Mutations in a nanobody designed against plant thioredoxin

A valine on one strand of thioredoxin, a small redox protein, marks the site studied here: every CDR of the starting nanobody reaches it. Around it lie more nonpolar side chains, several acidic ones and a loop near the N terminus. All structures and binding outcomes below are computed predictions, and none is a measurement.

The target sequence is: MGANFSMVESESGPSRVVIDFSATWCGPCQFIEPTFKELSSKYTNVDFVKIDVDELEAVAQEFAVEAMPTFIFVKKGKVVDKVVGARKDELQTKIEKHRT

The starting nanobody is: EVQLVESGGGLVQAGGSLRLFCAASGFTASSHAMAWLRQAPGKRREWVALIFRNGFTLYADSVKDRFTISRDNAKNTVSLQMNSLKPEDTAIYFCARLGAYEPKLWGQGTQVTVSS

Numbering is sequential along each chain, with no antibody scheme applied. The central valine is target V49, contacted by binder A33, F52 and L98. Mutations are always in the binder, and each mutant is compared with the running best, initially the starting nanobody.

The first mutant combines A33M in CDR1 with T57E in CDR2. A33 rests on target V49, while T57 only grazes target S6, M7 and V8. Its affinity is estimated to be close to that of the starting design, which is kept. The mutant has no reliable pose, so neither new side chain can be assigned contacts.

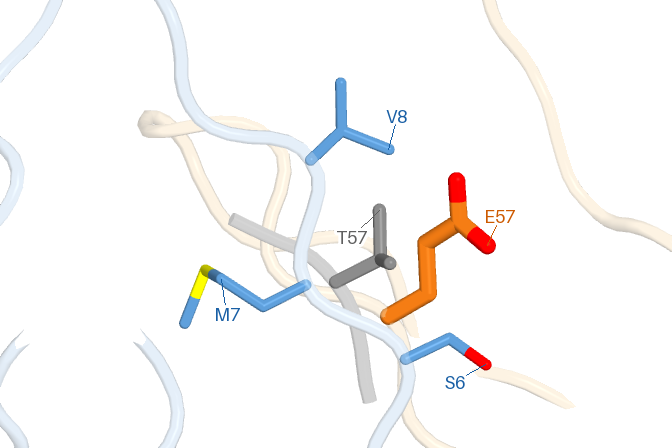
T57E beside target S6, M7 and V8, with the old side chain gray, the new one orange and target residues blue. Here and below, any dashes link polar atoms that lie close in one sampled model; only those that persist from model to model count as bonds in the text.

R53K and F56K put lysines into CDR2. R53 hydrogen-bonds to the target backbone at T44 and V46 and, through its own backbone, to D47; F56 lies against target M7, V74 and G77. It would seem that the pair leaves predicted affinity lower, and it is dropped. The pose is uncertain, but lysine may be unable to reproduce arginine's hydrogen bonds, or may fit poorly among the nonpolar neighbors of position 56.

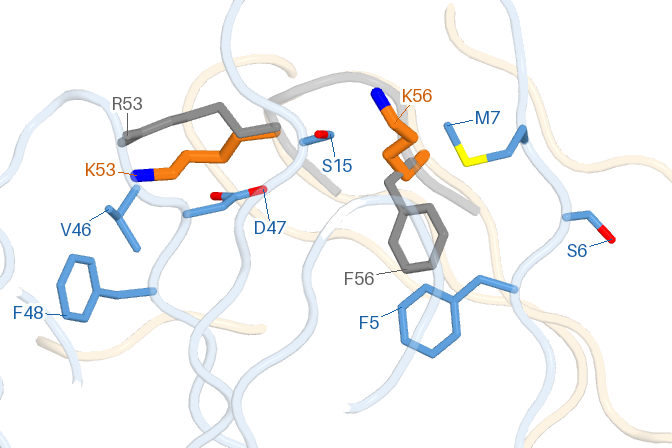
R53K and F56K near target M7, V46 and D47.

A100Q and Y101W enlarge CDR3 where A100 meets target F36 and Y101 meets target K37, both on a helix. The mutant is predicted to bind neither more strongly nor more weakly, and the starting design stays. Without a dependable pose, the placement of the added bulk is unknown.

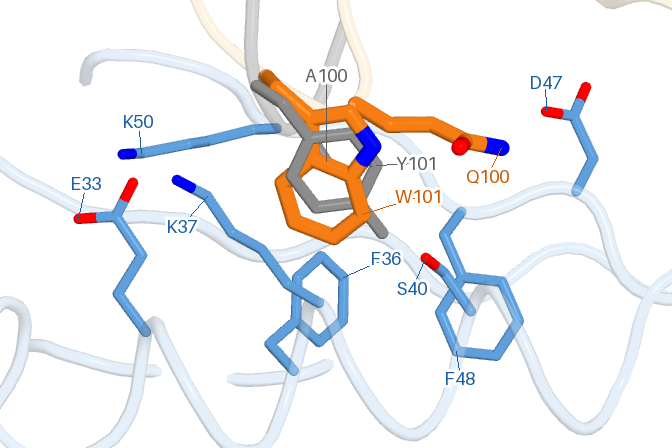
A100Q and Y101W near target F36, K37 and S40.

N54Y replaces a CDR2 asparagine that hydrogen-bonds to the backbone of target P14, and L98W replaces the CDR3 leucine on target V49. Estimated affinity is close to that of the running best, so neither is retained. The aromatic rings cannot be placed with confidence.

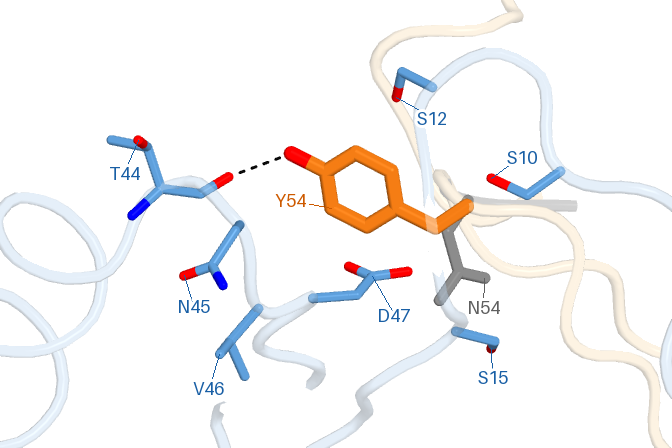
N54Y near target S10, S12 and S15.

T57I alters the threonine skimming target S6 to V8, and Y101T shortens the side chain on target K37. These mutations appear to leave predicted affinity higher, and both are carried forward. I57 now contacts target V8, while T101 still reaches K37. The added nonpolar contact may help, although either mutation could be responsible.

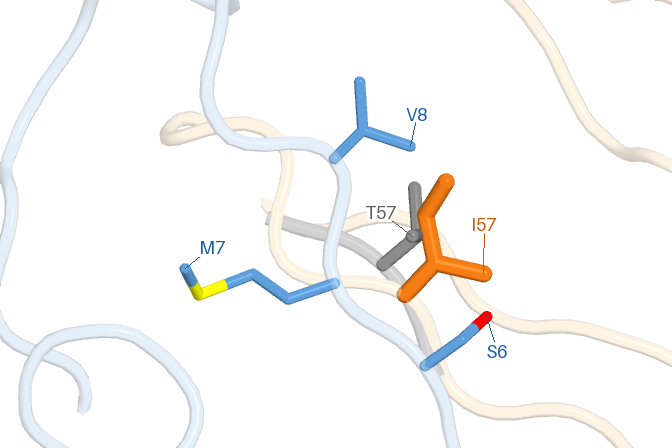
T57I beside target S6, M7 and V8.

F52Y and L58Y introduce tyrosines into CDR2, where F52 covers target V17, I19 and V49 and L58 sits against target F5 and F63. Built from the running best, this mutant is predicted to be much the weaker binder and is discarded. No trustworthy pose emerges. Both sites are hydrophobic, and burying a hydroxyl without a partner in either could be costly.

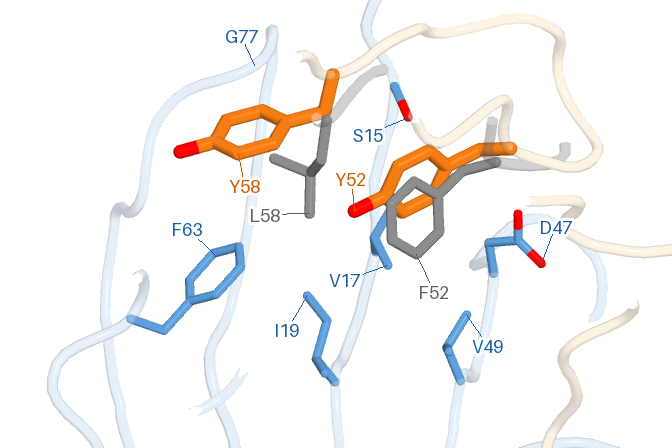
F52Y and L58Y near target V17, I19, V49 and F63.

I57A trims the isoleucine on target V8, and K104S removes a CDR3 lysine that forms a salt bridge with target E55. The mutant's affinity is estimated to be higher, and it becomes the running best. A57 makes a backbone-to-backbone hydrogen bond with target S6, and S104 hydrogen-bonds to E55. Binder L98 gains target L56 and binder T101 gains target E33 and K50, while binder A100 leaves target F36. Smaller side chains may let the backbones settle closer; neither the V8 contact nor the salt bridge appears essential.

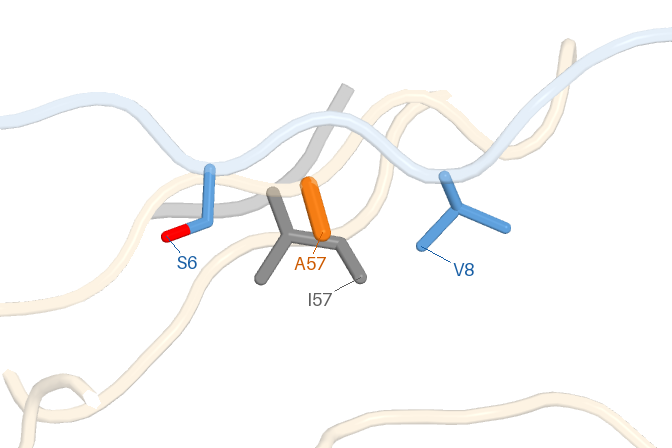
I57A beside target S6 and V8.

A29L changes a CDR1 residue with no stable target contact, and F56S removes the ring lying on target M7, V74 and G77. Together they seem to leave predicted affinity far higher, and both are kept. L29 also makes no lasting contact, and S56 retains only M7. Binder L58 gains target E62, but other contacts disappear, including a salt bridge between binder R53 and target D47. The contacts do not explain so large a gain; relief of crowding at position 56 is one possibility.

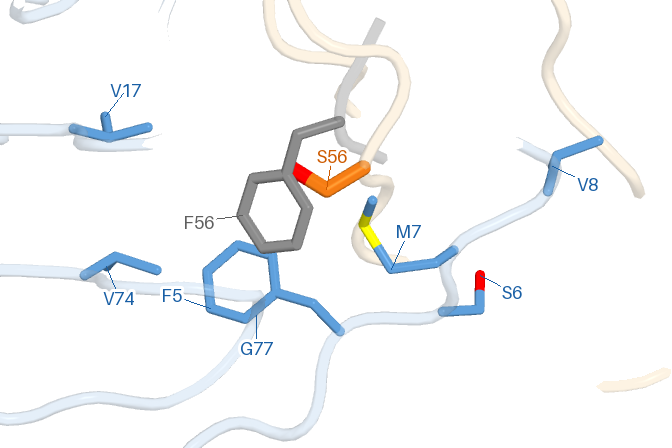
F56S near target M7, V74 and G77.

T28D changes another CDR1 residue without steady contacts, and G99S adds a side chain to a CDR3 glycine whose backbone hydrogen-bonds to that of target K50. This mutant is the weaker predicted binder and is set aside. D28 finds no partner, S99 only brushes K50, and binder T101 loses target E33 and K50. A loosened CDR3 could account for the decline, but the acidic residue may also contribute.

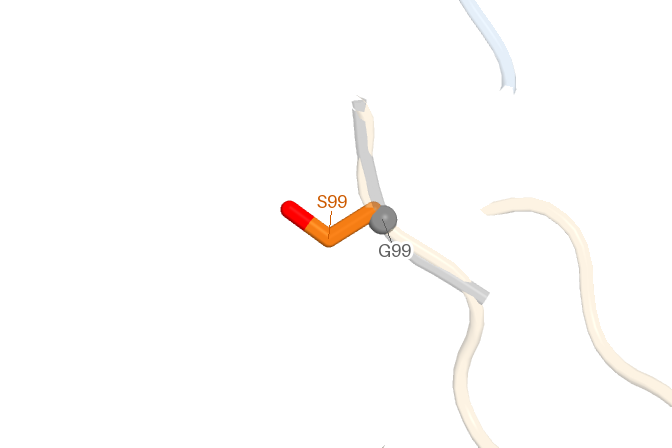
G99S, with no target residue close enough to be drawn.

A33V enlarges the alanine on target V49, and L58R replaces the leucine contacting target A3, F5, E62 and F63. Affinity is estimated to be far lower than that of the running best, which stands. V33 keeps V49, but binder F52 loses it. R58 forms a salt bridge with E62 and a hydrogen bond to the backbone of target G77, yet gives up A3 and F5. The polar gains may not repay the disturbed hydrophobic packing.

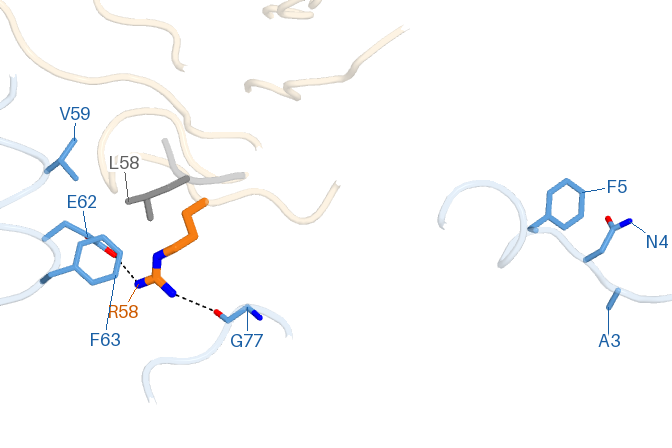
L58R among target F5, E62, F63 and G77.

F52W enlarges the ring on target F5, V17, I19 and V49, and N54D puts a charge on the residue contacting target G13 and the P14 backbone. It would seem that predicted affinity falls sharply, and the pair is rejected. W52 loses F5, D54 trades its contacts for target S15, and binder A33 leaves V49. Tryptophan may be too large for this patch, and aspartate lacks the side-chain amide with which asparagine can donate a hydrogen bond.

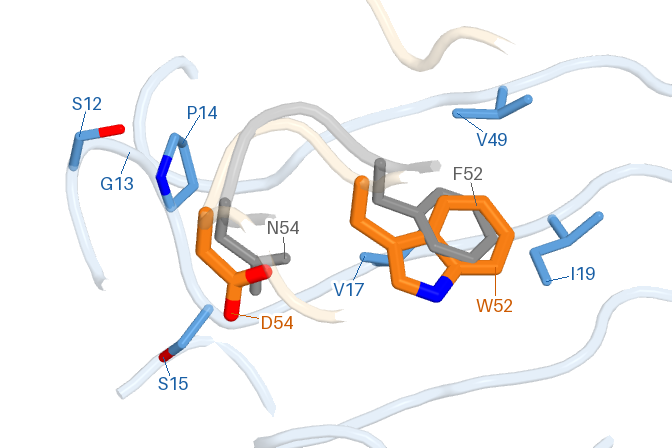
F52W and N54D near target P14, S15, V17, I19 and V49.

M34L, at a CDR1 position with no persistent contact, is paired with G99S, again replacing the glycine bonded to the backbone of target K50. The mutant is modelled as the stronger binder and becomes the running best. L34 does not engage the target, and S99 preserves the backbone bond this time. Binder L37 and L98 both regain target L56, although binder T101 loses target E33 and K50. L34 may improve packing indirectly, and the opposite outcomes of the G99S mutants suggest that the accompanying mutation matters.

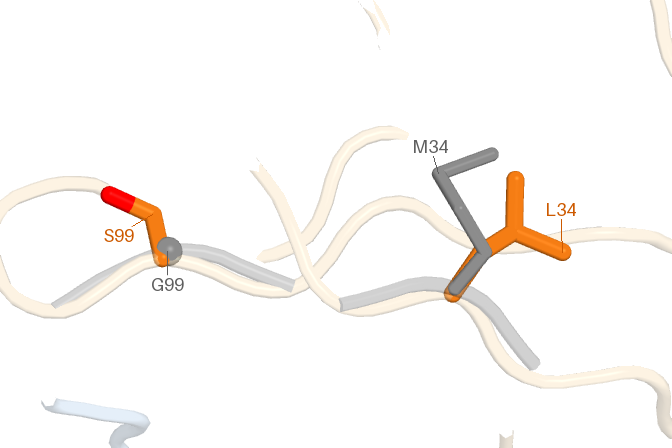
M34L and G99S, with no target residue near enough to be shown.

S56L replaces a serine in light contact with target F5, S6 and V8, and A57T restores threonine where the binder backbone bonds to that of target S6. Estimated affinity is far below that of the running best, and neither is kept. L56 of the binder reaches target F5 and G77, and T57 adds a hydrogen bond to S6, but binder F52 loses F5. Extra bulk beside this loop may displace more useful packing, consistent with the earlier gains when these positions shrink.

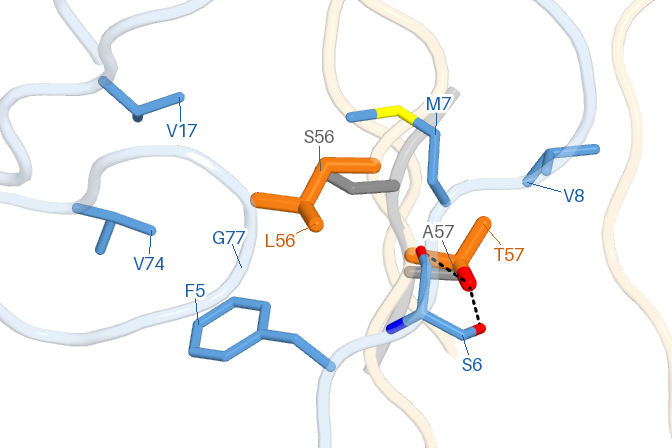
S56L and A57T beside target F5, S6 and G77.

L98Y changes the leucine spanning target V49 and L56, and A100Q the alanine now on target F48. The pair appears to leave predicted affinity much lower and is dropped. Y98 hydrogen-bonds to target E55 and keeps L56 but releases V49, while Q100 contacts target S40 and F48. Losing V49 is a plausible cause, although both positions tolerate larger residues in the poorly defined early mutants.

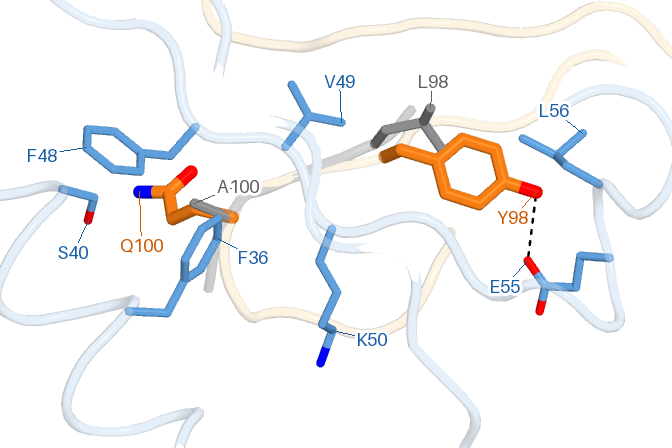
L98Y and A100Q near target S40, F48, V49, E55 and L56.

R53T shortens the arginine lying on target P14 and D47, and L58K replaces the leucine on target F5 and F63. This mutant is predicted to be a far weaker binder, so the running best is unchanged. T53 hydrogen-bonds to D47 but loses P14, and binder N54 loses target G13. K58 keeps both phenylalanines and adds a salt bridge with target E62. As with arginine, a charge beside these rings may cost more than the salt bridge returns.

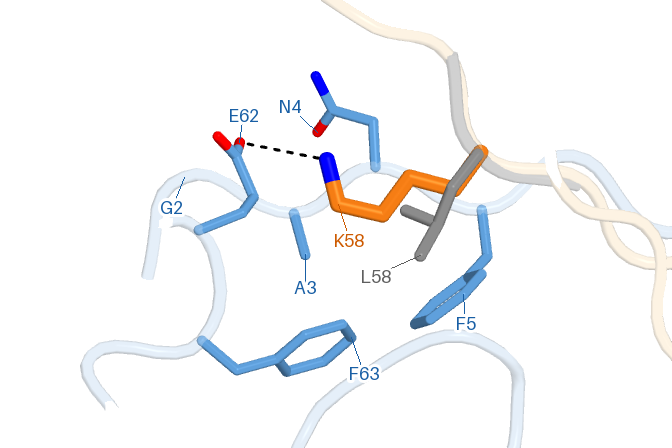
L58K among target F5, E62 and F63.

L58F puts a ring where leucine meets target F5 and F63, and S99G restores glycine at the backbone bond with target K50. Affinity is estimated to be lower, and the mutant is not retained. G99 keeps the bond, but F58 contacts only F63. Binder F52 also loses F5, and binder W47 and L98 lose target L56. Shape may therefore matter at position 58 as well as hydrophobicity, though the reversion could share the blame.

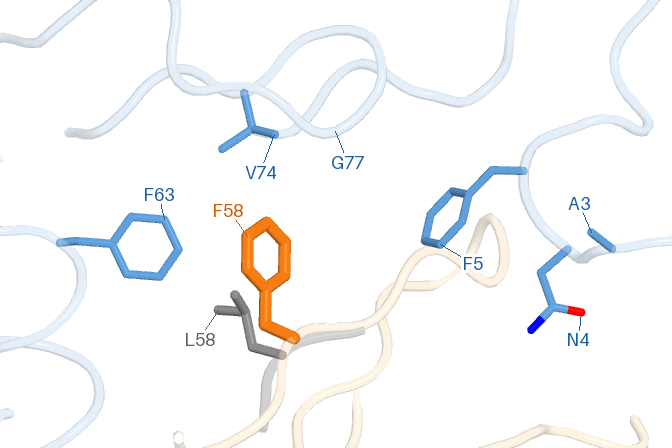
L58F near target F5 and F63.

F52L removes the ring covering target F5, V17, I19 and V49, and R53Q neutralizes the residue on target P14 and D47. They seem to leave predicted affinity about where it was, and the running best stays. L52 exchanges V49 for target V74, Q53 hydrogen-bonds to the backbone of target F48, and binder N54 moves to target S15 and V17. An aliphatic side chain can apparently serve at position 52, and a positive charge may be dispensable at 53.

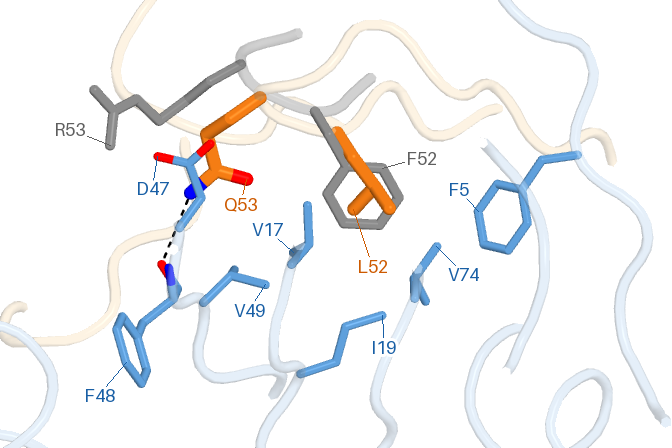
F52L and R53Q near target V17, I19, D47, F48 and V74.

R53Y replaces the same arginine on target P14 and D47, and S104Y the serine hydrogen-bonded to target E55. The mutant is expected to be much the weaker binder and is discarded. Y53 bonds to the backbone of target T44, and Y104 to that of target K50 and D52. The pose shifts, however, and binder W47, F52 and N54 lose target A58, F5 and G13, respectively. The rings may gain their contacts by pushing the nanobody out of its better fit.

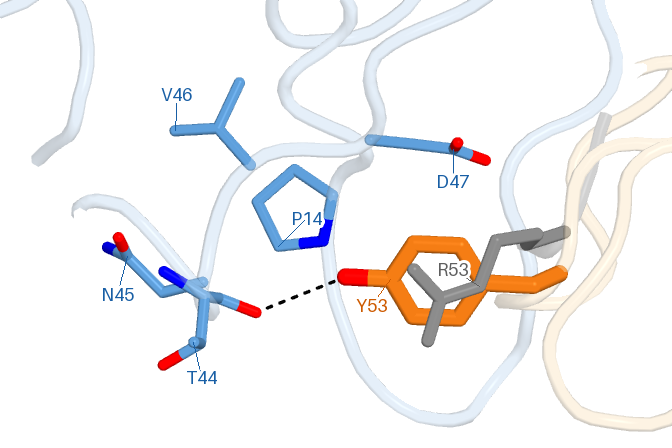
R53Y near target P14, T44 and D47.

The best design overall is the one reached with M34L and G99S. It carries A29L, M34L, F56S, T57A, G99S, Y101T and K104S, has a confidently modelled interface, and is predicted to bind far better than the starting nanobody.

Its sequence is: EVQLVESGGGLVQAGGSLRLFCAASGFTLSSHALAWLRQAPGKRREWVALIFRNGSALYADSVKDRFTISRDNAKNTVSLQMNSLKPEDTAIYFCARLSATEPSLWGQGTQVTVSS

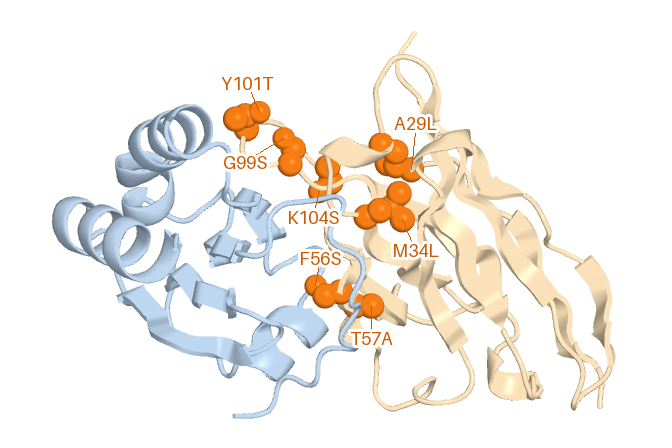
The final complex, with the target pale blue, the binder pale orange and side chains that differ from the start as orange spheres.

For this target, the predictions favor a closely fitted hydrophobic center, with the caveat that every mutation is tested in a pair. Binder F52, or possibly leucine there, covers target F5, V17 and I19; A33, F52 and L98 share target V49; and L58 fits target F5 and F63. Framework W47 lies along target L56, A58, V59 and E62, with binder L37 also on L56. Around this center, binder R53 and N54 hold target D47 and P14, and the backbones of binder A57 and S99 bond to target S6 and K50. Small side chains are favored at binder positions 56, 57 and 104, and threonine suffices at 101. The predictions argue against tyrosine or tryptophan at 52, charged or aromatic residues at 58, and added bulk at 56 or 104. New salt bridges and hydrogen bonds appear to be a poor exchange when they disturb packing on target F5 or V49.